The target is a bacterial UDP-N-acetylglucosamine kinase, possibly just one domain of it: MILLVSGATHTGKTVLAQKLIKQTSYSCLSIDLLKMGLIRSGTTELSVSDDGALRPFLWKIVKEIIKTAIENRQNLIVEGIYIPFDWQNDFSEDMLGQIKSYFIVMSKDYIENHFEDIKKFA

The starting binder is an antibody Fv: VH: EVQLVQSGAEVKKPGASVKVSCKASGYTSTEDVLHWVRQAPGQGLEWIGGILLGDGQTIYRRKFQGRVTMTADTSTSTVYMELSSLRSEDTAVYYCARTGDDLKTYWGQGTLVTVSS VL: DVQVTQSPSSLSASVGDRVTITCRSSQSDPNNIVLNLPSWYLHKPGKAPQLLIYEGSKRASGVPDRFSGSGSGTDFTLTISSLQPEDFATYYCMQYGPQPLTFGQGTKVEIK

Backbone model:
């Protein structure tokens, strides 16, 4: 089972991911940590300000990590801002059955205080 | 802090196309979607579609698929919406809208598009 | 995809009345969930929508205390505690995200 957690900067997506880790005991991939690792290691010449170019670059890697996790029957939470609108097109129907996606337009404070209400709609 | 300034009113004949612009100022993020919304006379607000500012990804309401094209020019922070094969029922005020960092939605001033013979 | 149902579609009220408008949201894809709270807008012909409430219950800057938003989950309410002459307008609930921006059908608040 893969849980995708996306949302705008300053939303509660990281807070939701932390609560999901506690609830599920799944491992978590932060796309921001992957980004910083690739930039600081010199693996890419892209910079933190190249968000438009960063999305296709990072998603190219992240989608294959997701497919590998599904094939290995591993559970994973994937969190970040670099998940494209059409992410579903990169996966077969069988793989889509293993993925649940959350897009967050809620503040950190709201998620902290209303997680039980949020779970009702998951 | 996001300000959206739209292009001026347009008068078009049936069958023509219209291209409306929306220029953003202030802080912008590649994760933000700029939406287009219209209101025809006597009608409610109707979402047309949206474009992701970073890489130009688009999503259109099915009703408009095939007649609408949205593009972004990141060098000028301007988004365009082109609606083709215009009909009289396309007469409306067209708005661009964007959620800013404060989770508030910011609106352009609106652009009146009139389609008449 | 999120669908938003607003009620009532119209109401008649007098200055000083308490007005309540409800907004219900739903998810059409159980595996692709948008977690959003409604915003509430006041809209008058010829003007851009005016933000009243965002994130379900937060009052926008300059919006009078008579406007309040409440609710959780799928059921949300805009309350006008004492209707004023400038409050006769159409009110929309709206949900925003990378999925379709979705509006309720609107509630026209008319003078009785």
């Amino acid at each position: 089972m893969i849980l995708l957690v996306s949302g705008a900067t300053h939303t509660g997506k990281t807070v939701l991911a932390q609560k999901l880790i506690k609830q599920t005991s799944y491992s978590c991939l932060s796309i921001d940590l992957l980004k910083m690792g690739l930039i600081r290691s010199g693996t890419t010449e892209l910079s933190v300000s190249d968000d438009g170019a960063l999305r296709p670059f990072l998603w190219k890697i992240v989608k294959e990590i997701i497919k590998t996790a599904i094939e290995n029957r591993q559970n994973l939470i994937v969190e970040g801002i670099y998940i494209p609108f059409d992410w579903q097109n990169d996966f077969s129907e069988d793989m889509l059955g293993q993925i649940k996606s959350y897009f967050i337009v809620m503040s950190k404070d709201y998620i902290e205080n209303h997680f039980e209400d949020i779970k009702k709609f998951a | 802090e996001v300000q959206l300034v739209q292009s001026g009113a347009e008068v078009k004949k049936p069958g023509a196309s219209v291209k409306v612009s929306c220029k953003a100022s202030g802080y912008t993020s590649t994760e933000d979607v700029l939406h287009w919304v219209r209101q025809a006379p006597g009608q409610g607000l109707e979402w047309i579609g949206g474009i992701l500012l970073g890489d130009g990804q688009t999503i259109y309401r099915r009703k408009f698929q095939g007649r609408v094209t949205m593009t972004a020019d990141t060098s000028t922070s301007t988004v365009y919406m082109e609606l083709s094969s215009l009909r009289s029922e396309d007469t409306a005020v067209y708005y661009c809208a964007r959620t800013g960092d404060d989770l508030k939605t910011y609106w352009g001033q609106g652009t009146l598009v009139t389609v008449s013979s | 995809d999120v669908q938003v149902t607003q009620s009532p579609s119209s109401l008649s009220a007098s200055v000083g009345d308490r007005v309540t408008i409800t907004c219900r949201s739903s998810q059409s894809d159980p595996n692709n969930i948008v977690l959003n709270l409604p915003s509430w807008y006041l809209h008058k012909p010829g003007k851009a929508p005016q933000l009243l409430i965002y994130e379900g219950s937060k009052r926008a800057s300059g919006v009078p205390d008579r406007f309040s938003g409440s609710g959780s989950g799928t059921d949300f309410t805009l309350t006008i505690s004492s209707l004023q002459p400038e409050d006769f307008a159409t009110y929309y609930c709206m949900q925003y995200g990378p999925q379709p921006l979705t509006f309720g059908q609107g509630t026209k608040v008319e003078i009785k």

The site has two main parts. VH faces the target loop around Phe85, along with Thr9 and the helical residues Asp51 and Arg55. VL pairs its CDR-L1 backbone with the target strand around Phe103 and reaches on to Met106, Ser107 and Tyr110.

Binder residues are marked VH or VL, and unmarked residues belong to the target. Numbering is sequential along each chain, with no antibody scheme applied. All structures and binding effects here come from computation, not measurement.

## Design 1

What happens when VH Q57E turns a CDR-H2 amide into an acid? The design ranks about level with the start, and the swap is set aside. Both side chains lie against Pro84 and Phe85 and hydrogen-bond to the Phe85 backbone. Glutamate also brings a negative charge close to Asp86, at no apparent net cost.

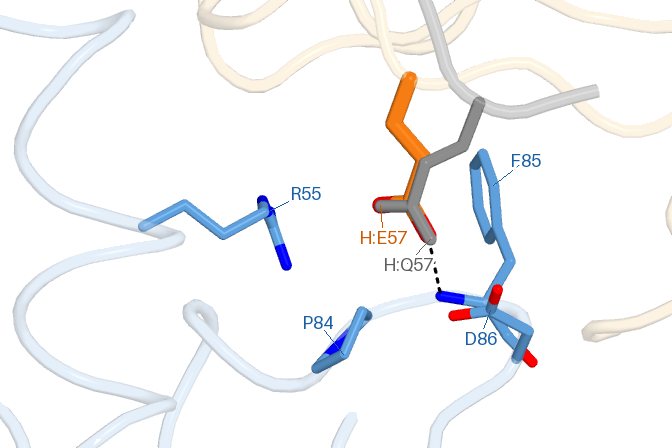
VH Q57E beside target Arg55, Pro84, Phe85 and Asp86, with the old side chain gray, the new one orange and target residues blue. In every panel, a dashed line is a polar contact in that particular model; only those that persist from model to model count as bonds in the text.

## Design 2

How does an acid fare elsewhere in that loop, as VH L52E? It is a predicted loss, so the start remains the running best. VH Leu52 rests on Phe85, and a carboxylate is probably a poor partner for that ring. The variant cannot be placed reliably, however, so its contacts are unknown.

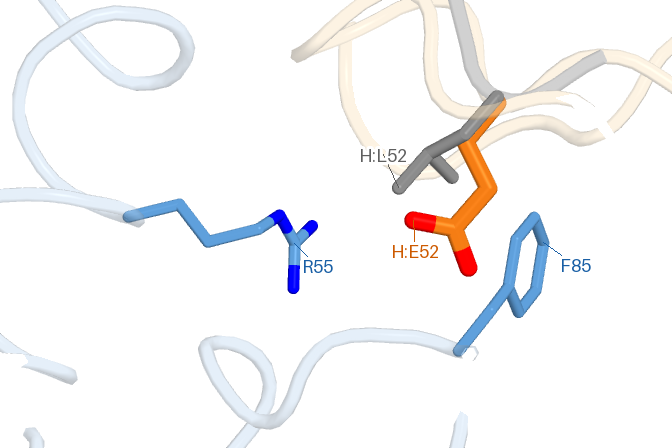
VH L52E laid onto the earlier design's pose, near target Arg55 and Phe85.

## Design 3

What comes of combining VH T30Q, E31F and Q57L with VL L37T? The ranking hardly moves, and none is kept. VH position 31 gives up its hydrogen bonds to Thr9, VH position 57 leaves Pro84 and Phe85, and VH Gln30 only grazes Asp51. VL Thr37 keeps Tyr110 but loses Met106. Although VL Tyr96 picks up Ala8, the contacts do not explain why these losses cost so little.

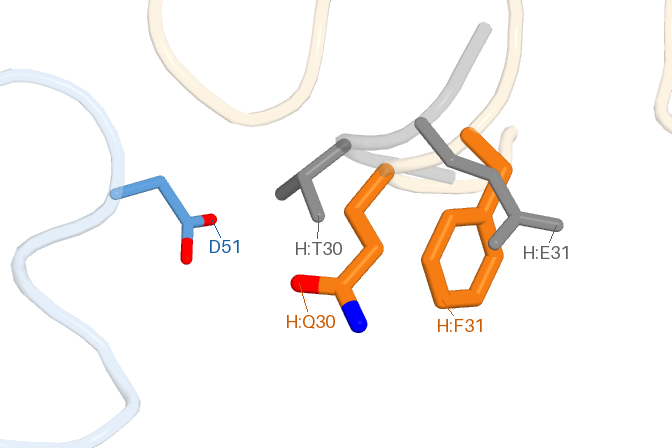
VH E31F and T30Q near target Asp51, with the old binder laid onto the new pose.

## Design 4

Does proline suit CDR-H1, as VH V33P? This design ranks higher and becomes the running best. Valine only brushes Phe85, whereas proline settles against it. Proline rings often pair well with aromatic faces, which may account for the gain.

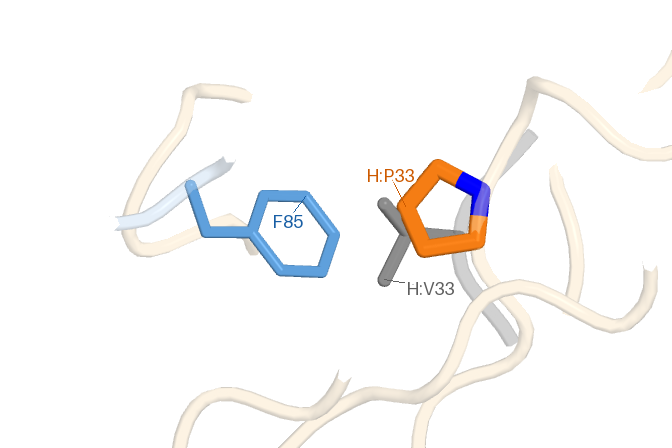
VH V33P beside target Phe85.

## Design 5

What does a positive charge do in CDR-H2, through VH L52R? It brings a predicted gain and is carried forward. Arginine preserves the leucine's contact with Phe85, lies along Arg55 and hydrogen-bonds to the Ile83 backbone. CDR-H1 also gains contacts with Thr9 and Tyr82. A long nonpolar stem with a hydrogen-bonding tip seems to outweigh the repulsion from Arg55.

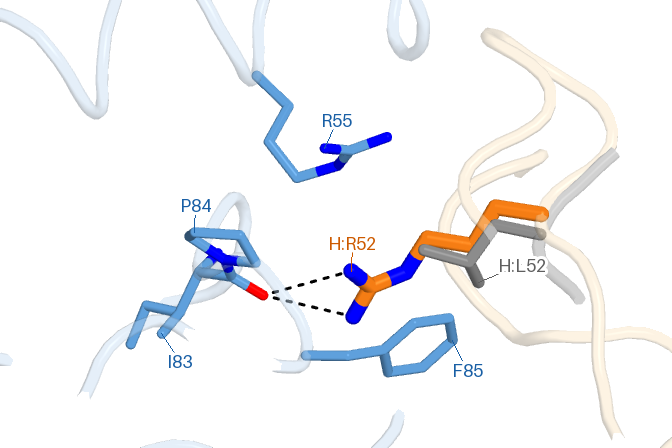
VH L52R among target Arg55, Ile83, Pro84 and Phe85.

## Design 6

How does VH Q57E fare when paired with VL L37P? The result is expected to be a stronger binder, and both swaps stay. VH Glu57 keeps its hold on Pro84 and Phe85. A hydrogen bond to Arg55 becomes a salt bridge, while one to Asp86 gives way to a close like charge.

VL Pro37 touches Met106 and Tyr110 just as leucine does, but VL Asn31 now reaches Trp87 and Leu96, perhaps because proline reshapes the loop. VH Q57E was neutral alone, but its neighbors have since changed, so neither swap can take sole credit.

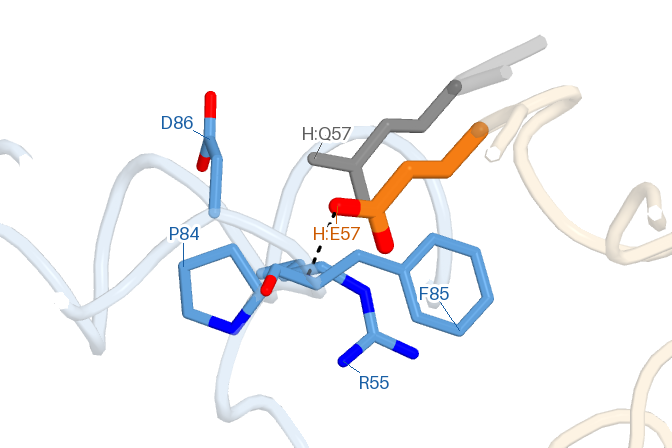
VH Q57E with target Arg55, Pro84, Phe85 and Asp86.

## Design 7

What follows from VH P33I together with VL N32Q, N36S and Y96R? The set ranks higher and is the new running best. VH Ile33 stays on Phe85, and VL Gln32 remains at the fringe. VL Ser36 and VL Arg96 both touch Val105, though the first loses hydrogen bonds to the target backbone and the second loses contact with Phe103.

Elsewhere, VL Ile33 gains a backbone hydrogen bond with Phe103 and VH Leu103 meets Val105, while the VH Glu57 salt bridge disappears. Better strand pairing may contribute, but the effects of the four swaps cannot be separated.

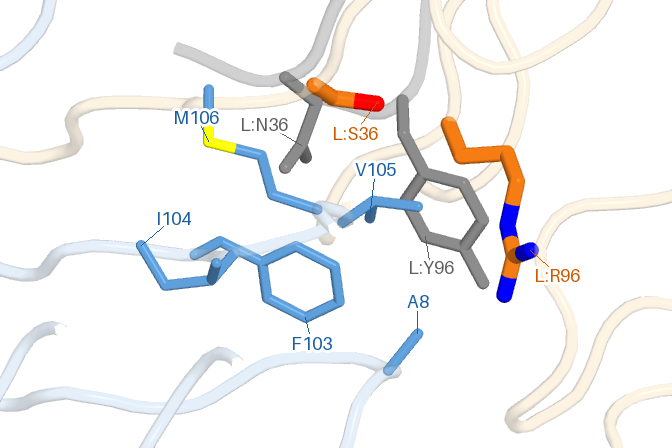
VL N36S and Y96R near target Ala8, Phe103, Ile104, Val105 and Met106.

## Design 8

Does an aromatic ring suit CDR-L1, as VL N31F? The design ranks lower and is dropped. The backbone hydrogen bond with Ser101 survives and the ring adds contact with Gln88, so the contacts offer no clear cause. A hydrophobic group may fit this spot less well than the small, polar asparagine.

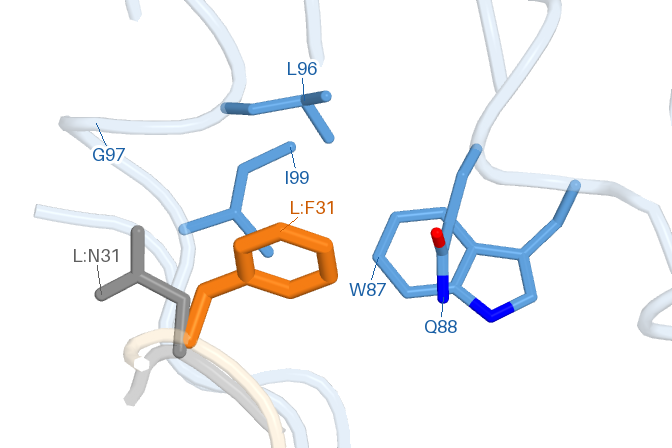
VL N31F near target Trp87, Gln88, Leu96, Gly97 and Ile99.

## Design 9

What is the effect of removing a methyl group with VH T30S? Predicted binding is essentially unchanged, and threonine stays. Serine loses some packing against Asp51 but keeps the hydrogen bond, suggesting that the methyl group adds little in this part of CDR-H1.

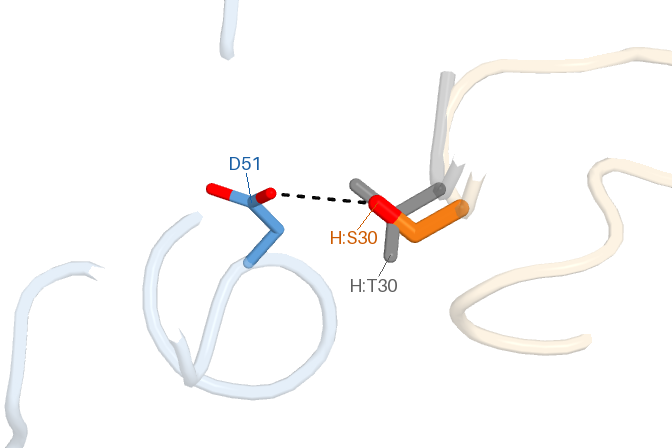
VH T30S beside target Asp51.

## Design 10

Where does VH D55W land when joined by VL D29H, R96L and P98M? It ranks far lower, and all four are discarded. VH Trp55 lies across Asp51, Gly52 and Arg55 but cannot replace the aspartate's salt bridge to Arg55. VH Glu31 loses its bridge to that arginine too.

In VL, Leu96 and Met98 retain the contacts with target Val105 and Phe103, and position 29 loses only a faint touch. Disrupted charge pairing around Arg55 is thus a plausible cause, though no swap is tested alone.

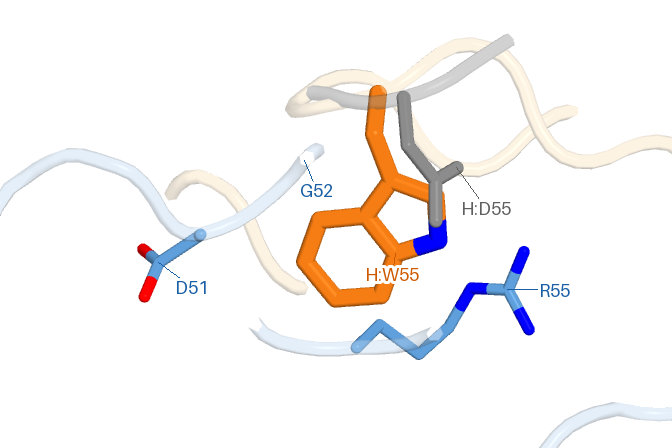
VH D55W with target Asp51, Gly52 and Arg55.

## Design 11

What about VH R52Y with VL N31V, P37V and R96Q? A weaker binder is expected, so the running best stands. VH Tyr52 still touches Arg55 and Phe85, VL positions 37 and 96 keep their partners, and VL Val31 adds Trp87, Gln88 and Leu96. Arg55 trades a salt bridge with VH Glu31 for one with VH Glu57. These contacts leave the loss unexplained, although it again accompanies a hydrophobic residue at VL position 31.

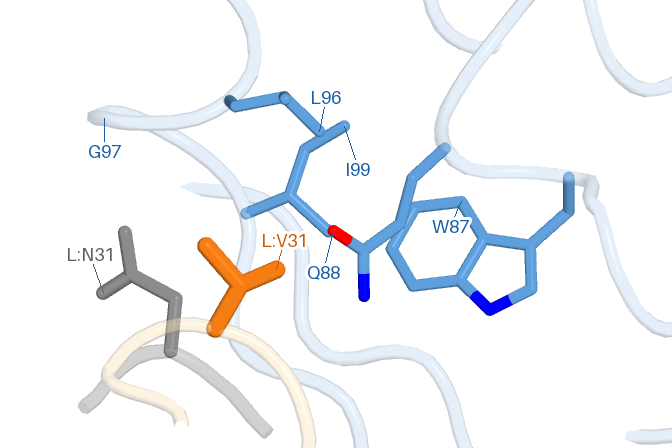
VL N31V near target Trp87, Gln88, Leu96, Gly97 and Ile99.

## Design 12

How do VL Q32Y and E55A work out together? They give a predicted loss and are not kept. VL Tyr32 makes firmer contact with Trp87 and Ser101. In CDR-L2, however, alanine forfeits the glutamate's hydrogen bonds to the backbone and side chain of Ser107, and scarcely reaches Tyr110. Losing that polar anchor probably outweighs the added packing, though the tyrosine could share the blame.

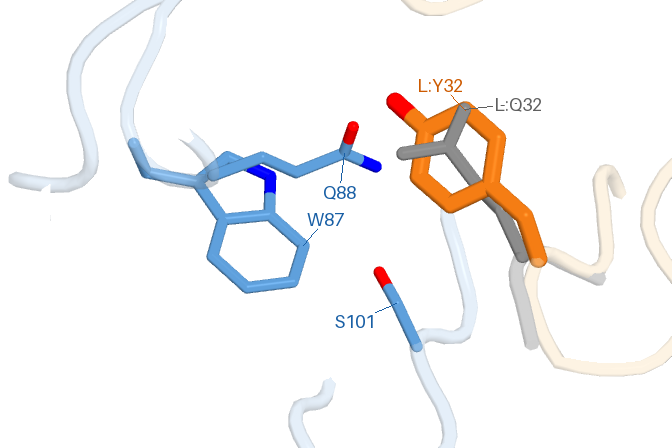
VL Q32Y beside target Trp87, Gln88 and Ser101.

## Design 13

What happens when VH I59L accompanies the charge reversal VL R96E? The pair ranks lower and is left behind. VH Leu59 still meets Phe85, and VL Glu96 still meets Val105, so the contacts do not reveal why. An acid may be unwelcome beside Val105, or leucine may fit the ring less snugly.

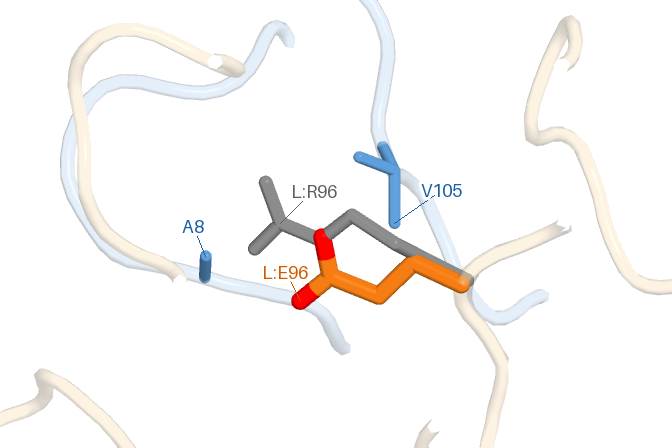
VL R96E near target Ala8 and Val105.

## Design 14

Does lysine suit CDR-H2, as VH I59K? It roughly ties with the running best, so isoleucine remains. Lysine keeps the Phe85 contact and adds a salt bridge to Asp86. The cost of ordering a flexible side chain and displacing water may cancel that attraction.

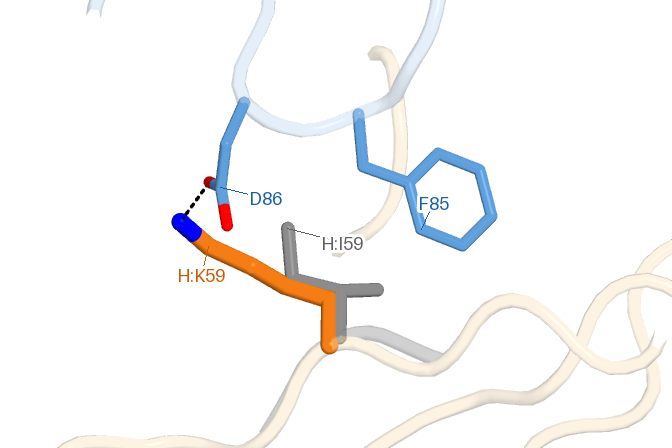
VH I59K beside target Phe85 and Asp86.

## Design 15

What do VH T28I, T30S, L34I and D101S do as a group? There is no clear predicted change, and none is adopted. VH positions 28 and 34 have no lasting target contact before or after, and VH Ser30 maintains the bond to Asp51. In CDR-H3, VH Ser101 settles against Thr9 and His10 where aspartate only skims the surface, apparently to little effect.

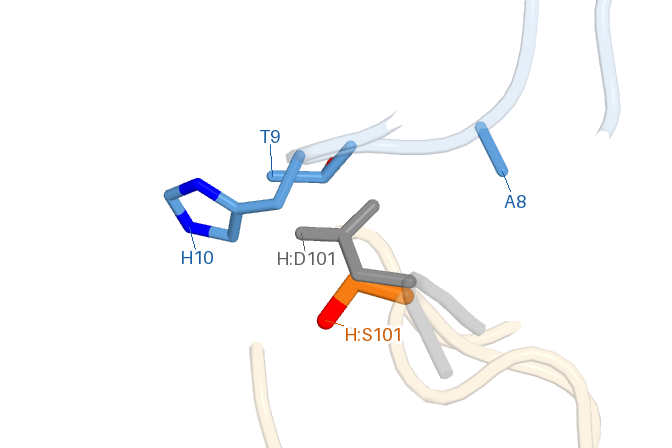
VH D101S near target Ala8, Thr9 and His10.

## What the predictions favor

Design 7 is the overall best and ranks far higher than the start. It carries VH V33I, L52R and Q57E, with VL N32Q, N36S, L37P and Y96R.

Its sequence is: VH: EVQLVQSGAEVKKPGASVKVSCKASGYTSTEDILHWVRQAPGQGLEWIGGIRLGDGETIYRRKFQGRVTMTADTSTSTVYMELSSLRSEDTAVYYCARTGDDLKTYWGQGTLVTVSS VL: DVQVTQSPSSLSASVGDRVTITCRSSQSDPNQIVLSPPSWYLHKPGKAPQLLIYEGSKRASGVPDRFSGSGSGTDFTLTISSLQPEDFATYYCMQRGPQPLTFGQGTKVEIK

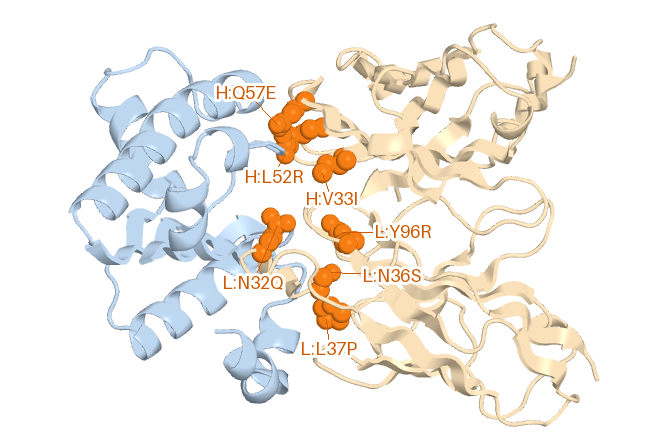
The whole final complex, with the target pale blue, the binder pale orange and side chains that differ from the start as orange spheres.

In VH, the predictions favor surrounding Phe85 with nonpolar surface: proline or isoleucine at position 33, the stem of arginine at 52, and isoleucine or lysine at 59. VH Glu57 adds a hydrogen bond to the Phe85 backbone. The acids VH Asp55 and VH Glu31 pair with Arg55, and either threonine or serine at VH position 30 serves Asp51.

In VL, the favored design pairs the backbone of positions 31, 33 and 35 with the target from Ser101 to Val105. The hydrophobic VL Ile33, VL Leu35, VL Pro37 and VL Pro98 cover that stretch and its neighbors, while VL Glu55 anchors Ser107.

The predictions argue against glutamate at VH position 52 and hydrophobic replacements for VL Asn31. With less certainty, since the swaps come in groups, they also disfavor removing the acid at position 55 of either chain or replacing VL Arg96. Extra packing or another salt bridge does not by itself ensure a predicted gain on this target.